# Fitting a nanobody to a prophage protein

This site on a prophage protein from Enterobacteriaceae poses a mixed chemical problem. Its largely helical surface sets greasy side chains beside charged and hydroxyl groups, and covering a polar group costs energy unless a new partner replaces the lost water.

Target sequence: MRDDRFNSLKQEFPGVPDDAADALSSMPELIRAAFFLLSTREYKSTGLDVLNIAADYAEYVAEARYRRKFPEDVSHA

Starting nanobody: QVQLQESGGGLVQPGGSLRLSCAASGTISRNSLMGWYRQAPGKERELVASIFSDGGAGYAESVEGRFTISRDNVKNTLYLQMNSLKPEDTAMYYCRDNLTGSWGQGTQVTVSS

In silico complex, binder last:
């Protein structure tokens, strides 16, 4: 189940950096740019979708970092 | 890494139009929120417009109704149609992939009579 979630997240972000430094440098502006969509009536739901993408990206990076740091914890599922 | 290259800038009279293009070297993720930014001399870079893969778009108040952002996911190209241009639109214009953090090199737009 943990591997299923991670594999799903990985498929969501093909070719996107999975390290914390890159993610943290880009994440604030991703969120700020989503606010343009949230400020319009027509595209509020799209803005919410982009915020969910930001949350999934943070989860992906955190899990990828954990797996690199503690590989024994996830290889025995 | 996706590399971004802007084109289409130039000198135009007030009231004129320009169409900016941003070509990507590879596939832009369907999860990327793409944006056009601008920076006038002595000012901070500001977000002008953003667009998601479903076509949903948002605009800064100063350009709404005059600028249109669009995205061709097949050609991996981002566009900014700029109509009714004003001298205050004069700036270097940049495209950005806000998911990956990638920037283009910029294209100059100058609106002057």
């Amino acid at each position: 189940m943990r591997d299923d979630r991670f594999n799903s997240l990985k498929q969501e972000f093909p070719g996107v950096p999975d390290d914390a430094a890159d993610a943290l440098s880009s994440m604030p502006e991703l969120i700020r740019a989503a606010f343009f969509l949230l400020s319009t009536r027509e595209y509020k739901s799209t803005g919410l979708d982009v915020l969910n993408i930001a949350a999934d990206y943070a989860e992906y990076v955190a899990e990828a970092r954990y797996r690199r740091k503690f590989p024994e914890d996830v290889s025995h599922a | 890494q996706v590399q971004l290259q802007e084109s289409g800038g130039g000198l135009v009279q007030p009231g004129g139009s320009l169409r900016l293009s941003c070509a990507a070297s590879g596939t832009i993720s369907r999860n990327s929120l793409m944006g056009w930014y601008r920076q006038a001399p002595g000012k901070e870079r500001e977000l002008v417009a953003s667009i998601f893969s479903d076509g949903g778009a948002g605009y800064a108040e100063s350009v709404e109704g005059r600028f249109t952002i669009s995205r061709d996911n097949v050609k991996n190209t981002l566009y900014l149609q700029m109509n009714s241009l004003k001298p205050e639109d004069t700036a270097m214009y940049y495209c950005r992939d806000n998911l990956t953090g990638s920037w283009g090199q910029g294209t100059q737009v100058t609106v002057s009579s």

All structures and binding effects here are computed, not measured. Numbering runs sequentially along each chain, without an antibody scheme. Substitutions are always in the binder, and each candidate is compared with the working design, the best so far.

## Candidate 1

Does N31Y + D54Y + Y59V make a stronger binder, a weaker one, or no change?

Prediction: Much weaker. Binder Asn31 in CDR1 hydrogen-bonds to the backbone of target Glu12, and Asp54 in CDR2 to target Thr46, while binder Tyr59 only grazes target Phe36. The variant has no reliable placement, perhaps because tyrosines cannot reproduce those short polar links.

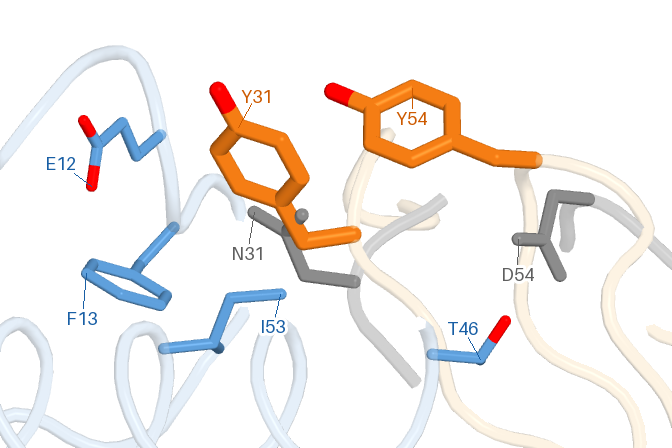
N31Y + D54Y near target Glu12 and Thr46, with old side chains gray, new ones orange and target residues blue. Dashes in these pictures mark polar contacts in a single prediction; some don't hold up in repeat predictions, and the text doesn't count them.

## Candidate 2

Does L99F retain less affinity than the working design?

Prediction: Yes, far less. Binder Leu99 in CDR3 nestles against target Phe13, Val16 and Tyr57. Phenylalanine is also hydrophobic, yet the docking becomes uncertain, suggesting that shape matters here.

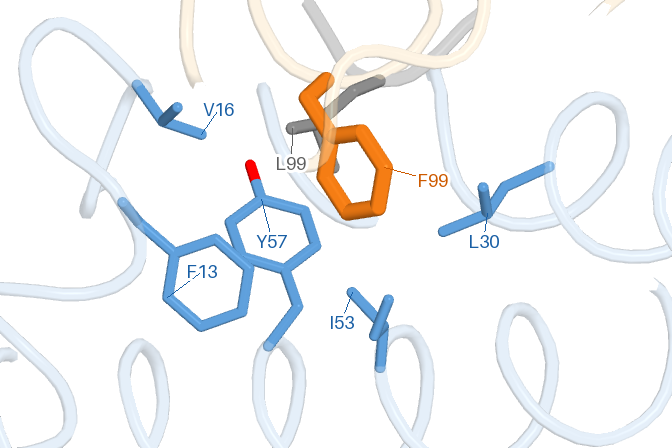
L99F among target Phe13, Val16 and Tyr57.

## Candidate 3

Is D54F neutral for binding?

Prediction: No, it is very detrimental. No dependable complex emerges. Phenylalanine cannot accept the hydrogen bond that target Thr46 offers binder Asp54, and its bulk may add to the problem.

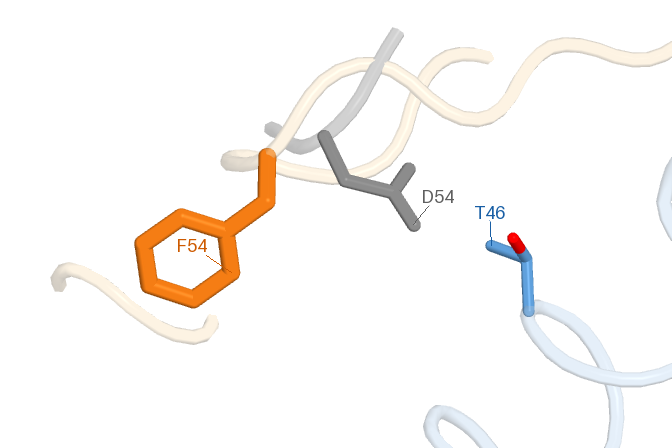
D54F beside target Thr46.

## Candidate 4

Is F52M + G55V + Y59F stronger, weaker or unchanged?

Prediction: Much weaker, with no clear binding position. Binder Phe52 in CDR2 covers target Thr46, Val50 and Ile53, whereas binder Gly55 and Tyr59 hardly reach the target. Losing the ring may hurt, as may restricting the glycine's backbone.

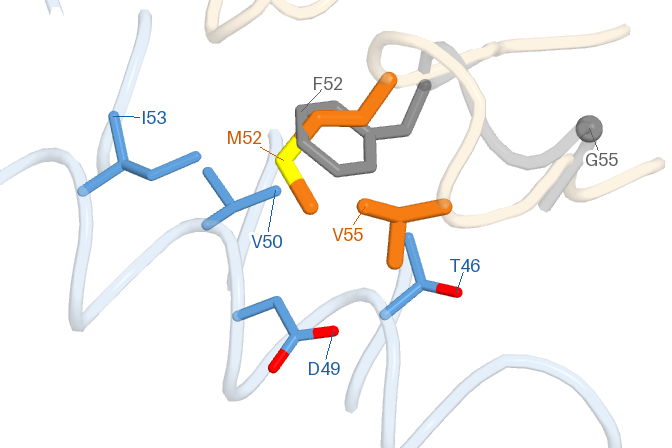
F52M + G55V near target Thr46, Val50 and Ile53.

## Candidate 5

Does N31H + L33Y + D54Y lose affinity?

Prediction: Yes, a great deal, and its placement is unresolved. Binder Leu33 in CDR1 fits against target Leu30, Ala33, Ala34 and Val50, where tyrosine may be too large. Two hydrogen-bonding residues change too, so the cause is ambiguous.

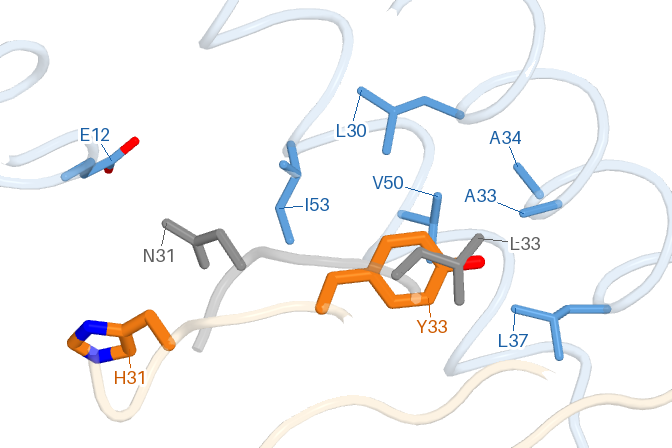
L33Y + N31H near target Glu12, Leu30, Ala33 and Val50.

## Candidate 6

Is F52I + Y59V + L99F a neutral change?

Prediction: No, it is strongly detrimental. The binder's hydrophobic contacts at 52 and 99 are both reshaped, and no trustworthy arrangement results. L99F is damaging alone, so little can be inferred about the other substitutions.

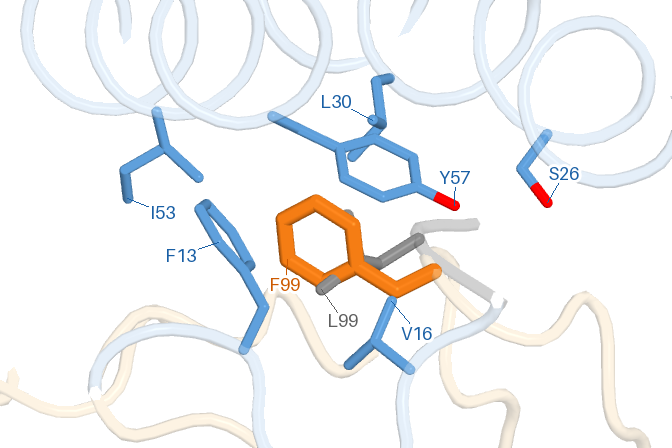
L99F near target Phe13, Val16 and Tyr57.

## Candidate 7

Which describes S50G + G58F + T100F: stronger, weaker or no change?

Prediction: Far weaker. Binder Ser50 hydrogen-bonds to the backbone of target Ala33, binder Gly58 skims target Phe36 and Leu37, and binder Thr100 rests on target Pro17. Removing a hydroxyl from each of two positions while adding two rings leaves the docking doubtful, with no single cause identifiable.

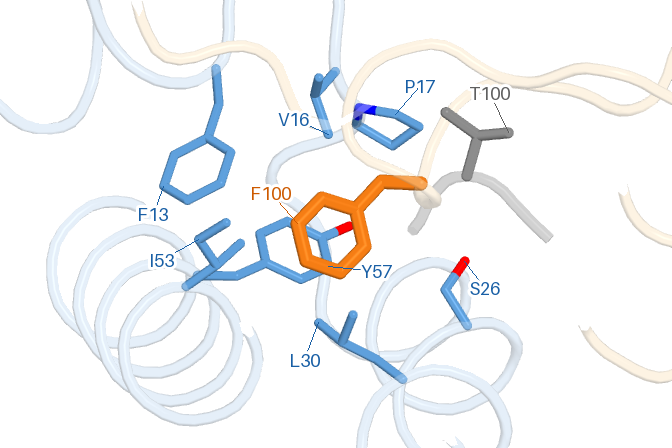
T100F near target Val16 and Pro17.

## Candidate 8

Does N31R + D54N + L99K retain less affinity?

Prediction: Yes, much less, and the complex is poorly defined. Lysine brings a charge to the hydrophobic patch around target Phe13, a plausible penalty. The binder's links to target Glu12 and Thr46 may also be disturbed.

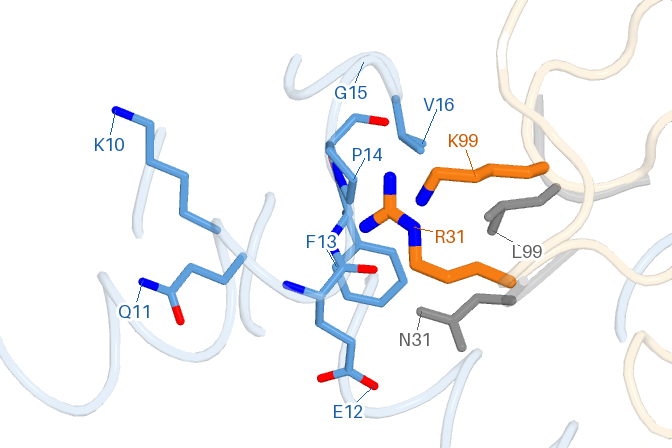
L99K + N31R overlaid on the working design's pose, near target Glu12, Phe13 and Val16.

## Candidate 9

Is N31T + G58Y + G101H neutral for binding?

Prediction: No, it is beneficial, and this becomes the working design. Two glycines that scarcely met the target give way to substantial side chains. Binder Tyr58 in CDR2 lies against target Arg32, Ala33 and Phe36. Binder His101 in CDR3 contacts target Pro17, Asp22 and Ser26, hydrogen-bonding to Ser25, Ser26, Tyr57 and the Asp22 backbone. Histidine's ability to donate and accept hydrogen bonds seems suited to this hydroxyl-rich spot.

Binder Thr31 gives up the bond to target Glu12 and only brushes Ile53. The binder also shifts: its Leu33, Leu47 and Ser50 gain contact with target Glu29, while Leu33 leaves target Val50 and Leu47 leaves target Ala33 and Phe36. The new rings plausibly drive the gain, but neither is tested alone.

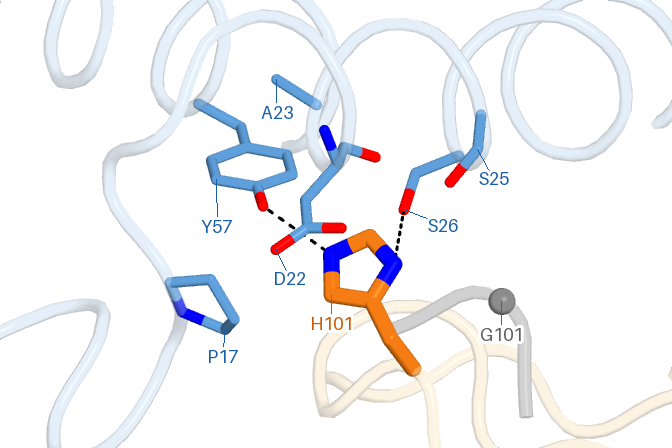
G101H among target Pro17, Asp22, Ser25, Ser26 and Tyr57.

## Candidate 10

Does Y58E strengthen binding, weaken it or leave it unchanged?

Prediction: It weakens binding greatly, leaving no credible placement. Glutamate could in principle pair with target Arg32, but it probably cannot replace the tyrosine's broad contact with target Ala33 and Phe36.

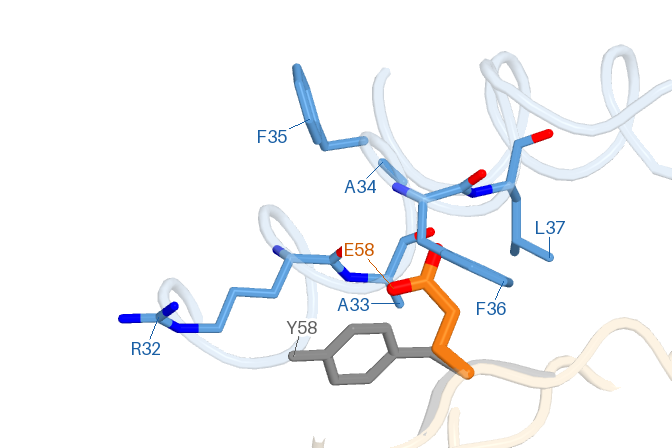
Y58E overlaid on the working design's pose, near target Arg32, Ala33 and Phe36.

## Candidate 11

Does T100S hold less affinity than the working design?

Prediction: No, it holds more, and the substitution is carried forward. Both threonine and serine make only glancing contact with target Pro17. Elsewhere, binder Leu33 regains target Val50 and binder Leu99 loses contact with target Ile53. Dropping a methyl group may let CDR3 settle differently, but the contacts offer no clear explanation.

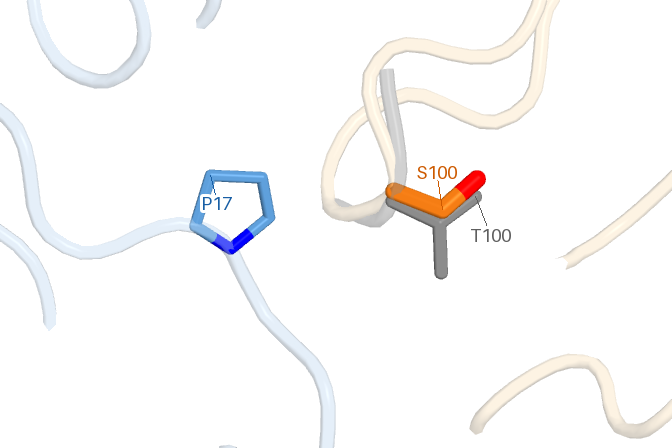
T100S beside target Pro17.

## Candidate 12

Is A57V a neutral change?

Prediction: No, it is highly detrimental, and the docking turns unreliable. Binder Ala57 in CDR2 is only just within reach of target Phe36 and Leu37, so its contacts explain little. Branched valine may disturb the loop next to binder Tyr58.

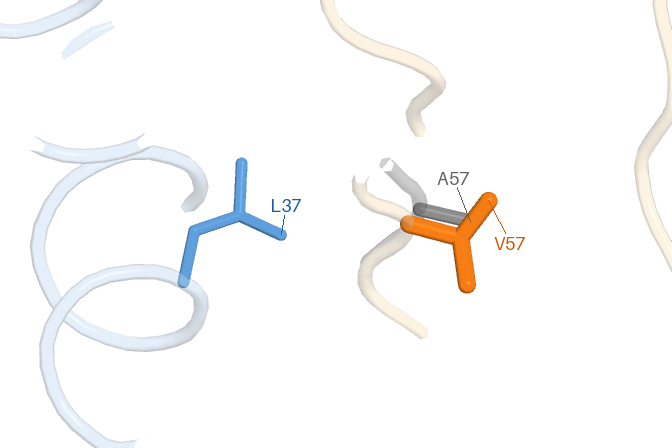
A57V overlaid on the working design's pose, beside target Leu37.

## Candidate 13

Is Y58A + L99R + H101L stronger, weaker or the same?

Prediction: Much weaker, with no convincing complex. The binder loses its ring against target Phe36, brings a charge toward target Phe13, and gives up histidine's hydrogen bonds. Any of these could be responsible.

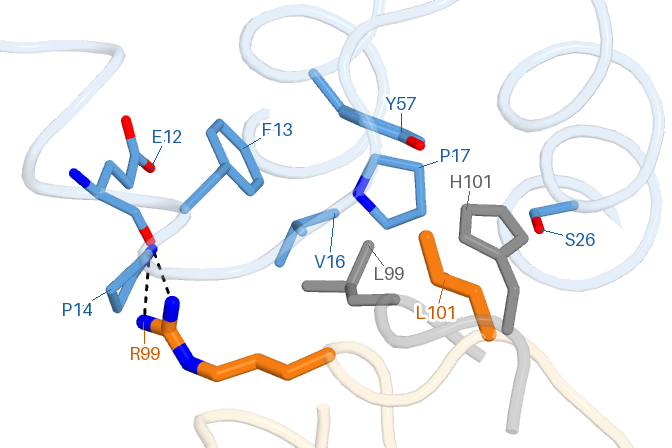
H101L + L99R near target Phe13, Pro17, Ser26 and Tyr57.

## Candidate 14

Does G35R + S50A + G55P retain less affinity?

Prediction: Yes, far less, and its position is uncertain. Binder Gly35 lies near target Glu29, but arginine may lack room to form a salt bridge there. Alanine also removes the hydroxyl that binder Ser50 now offers Glu29, and proline constrains CDR2.

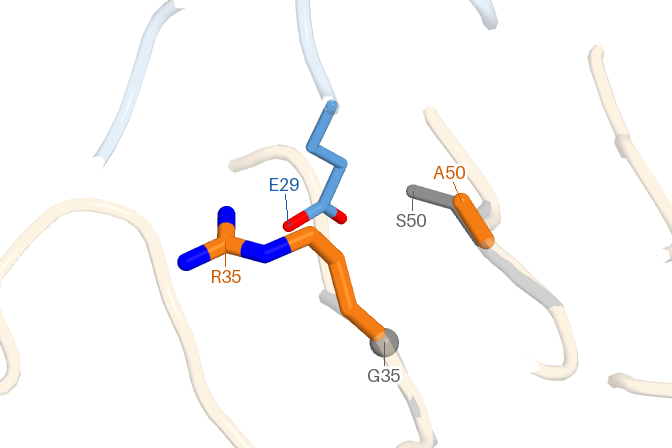
G35R + S50A overlaid on the working design's pose, near target Glu29.

## Candidate 15

Is G35Y + D54L + Y58L neutral for binding?

Prediction: No, it is severely detrimental, yielding no dependable arrangement. Tyrosine may crowd target Glu29, while the leucines offer neither a hydrogen bond to target Thr46 nor a flat face to target Phe36. These effects cannot be separated.

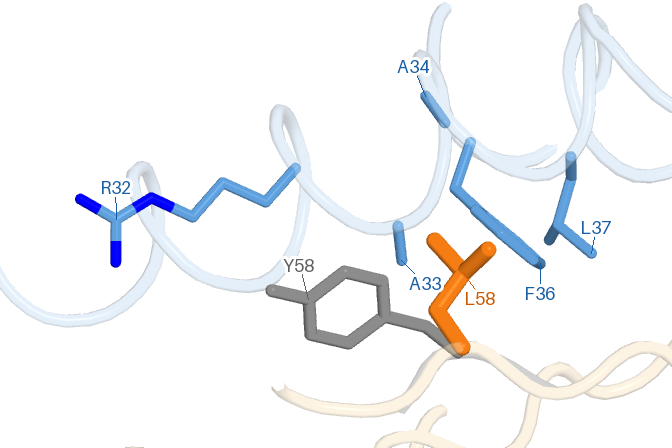
Y58L overlaid on the working design's pose, near target Arg32, Ala33 and Phe36.

## Candidate 16

Does R96S make a stronger binder, a weaker one, or no change?

Prediction: A much weaker one, without a settled placement. Binder Arg96 in CDR3 forms a salt bridge with target Glu29 and hydrogen-bonds to the side chain and backbone of target Ser25. Serine is uncharged and probably too short for either role.

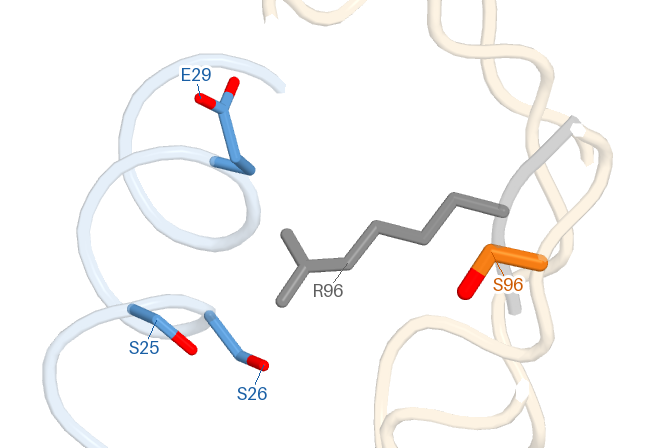
R96S near target Ser25, Ser26 and Glu29.

## What this target wants

The best design is candidate 11, carrying N31T + G58Y + T100S + G101H. It is predicted to bind far better than the starting nanobody, although its modelled interface is only moderately certain.

Final sequence: QVQLQESGGGLVQPGGSLRLSCAASGTISRTSLMGWYRQAPGKERELVASIFSDGGAYYAESVEGRFTISRDNVKNTLYLQMNSLKPEDTAMYYCRDNLSHSWGQGTQVTVSS

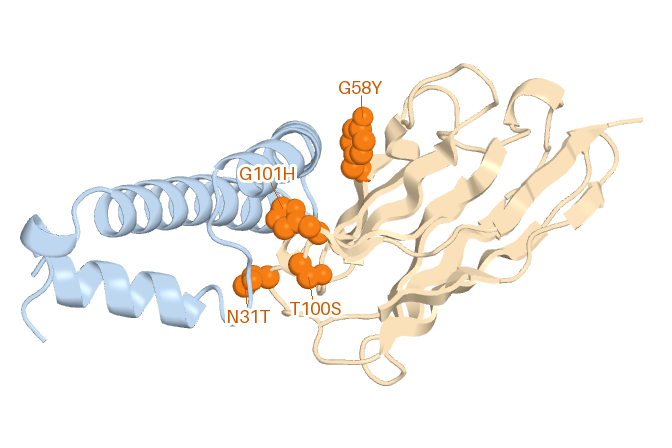
The final complex, with the target pale blue, the binder pale orange and substituted side chains as orange spheres.

The predictions favor polar partners around target Glu29: binder Arg96 supplies a positive charge, while Tyr37, Ser50 and Asn98 supply hydrogen bonds. They also favor binder His101 beside the target's serines and a short hydrogen-bond acceptor, Asp54, at target Thr46.

For packing, they favor binder Leu99 against target Phe13, Val16 and Tyr57, and binder Tyr58 against target Arg32, Ala33 and Phe36. Binder Leu33 and Phe52 cover the region around target Val50, though neither is varied alone. Small side chains appear preferable at binder positions 57 and 100.

The clearest things to avoid, according to the predictions, are phenylalanine at binder position 54 or 99, valine at 57, glutamate at 58 and serine in place of Arg96. Enlarging binder Gly35 or Gly55 also looks risky, although that evidence comes only from combined substitutions.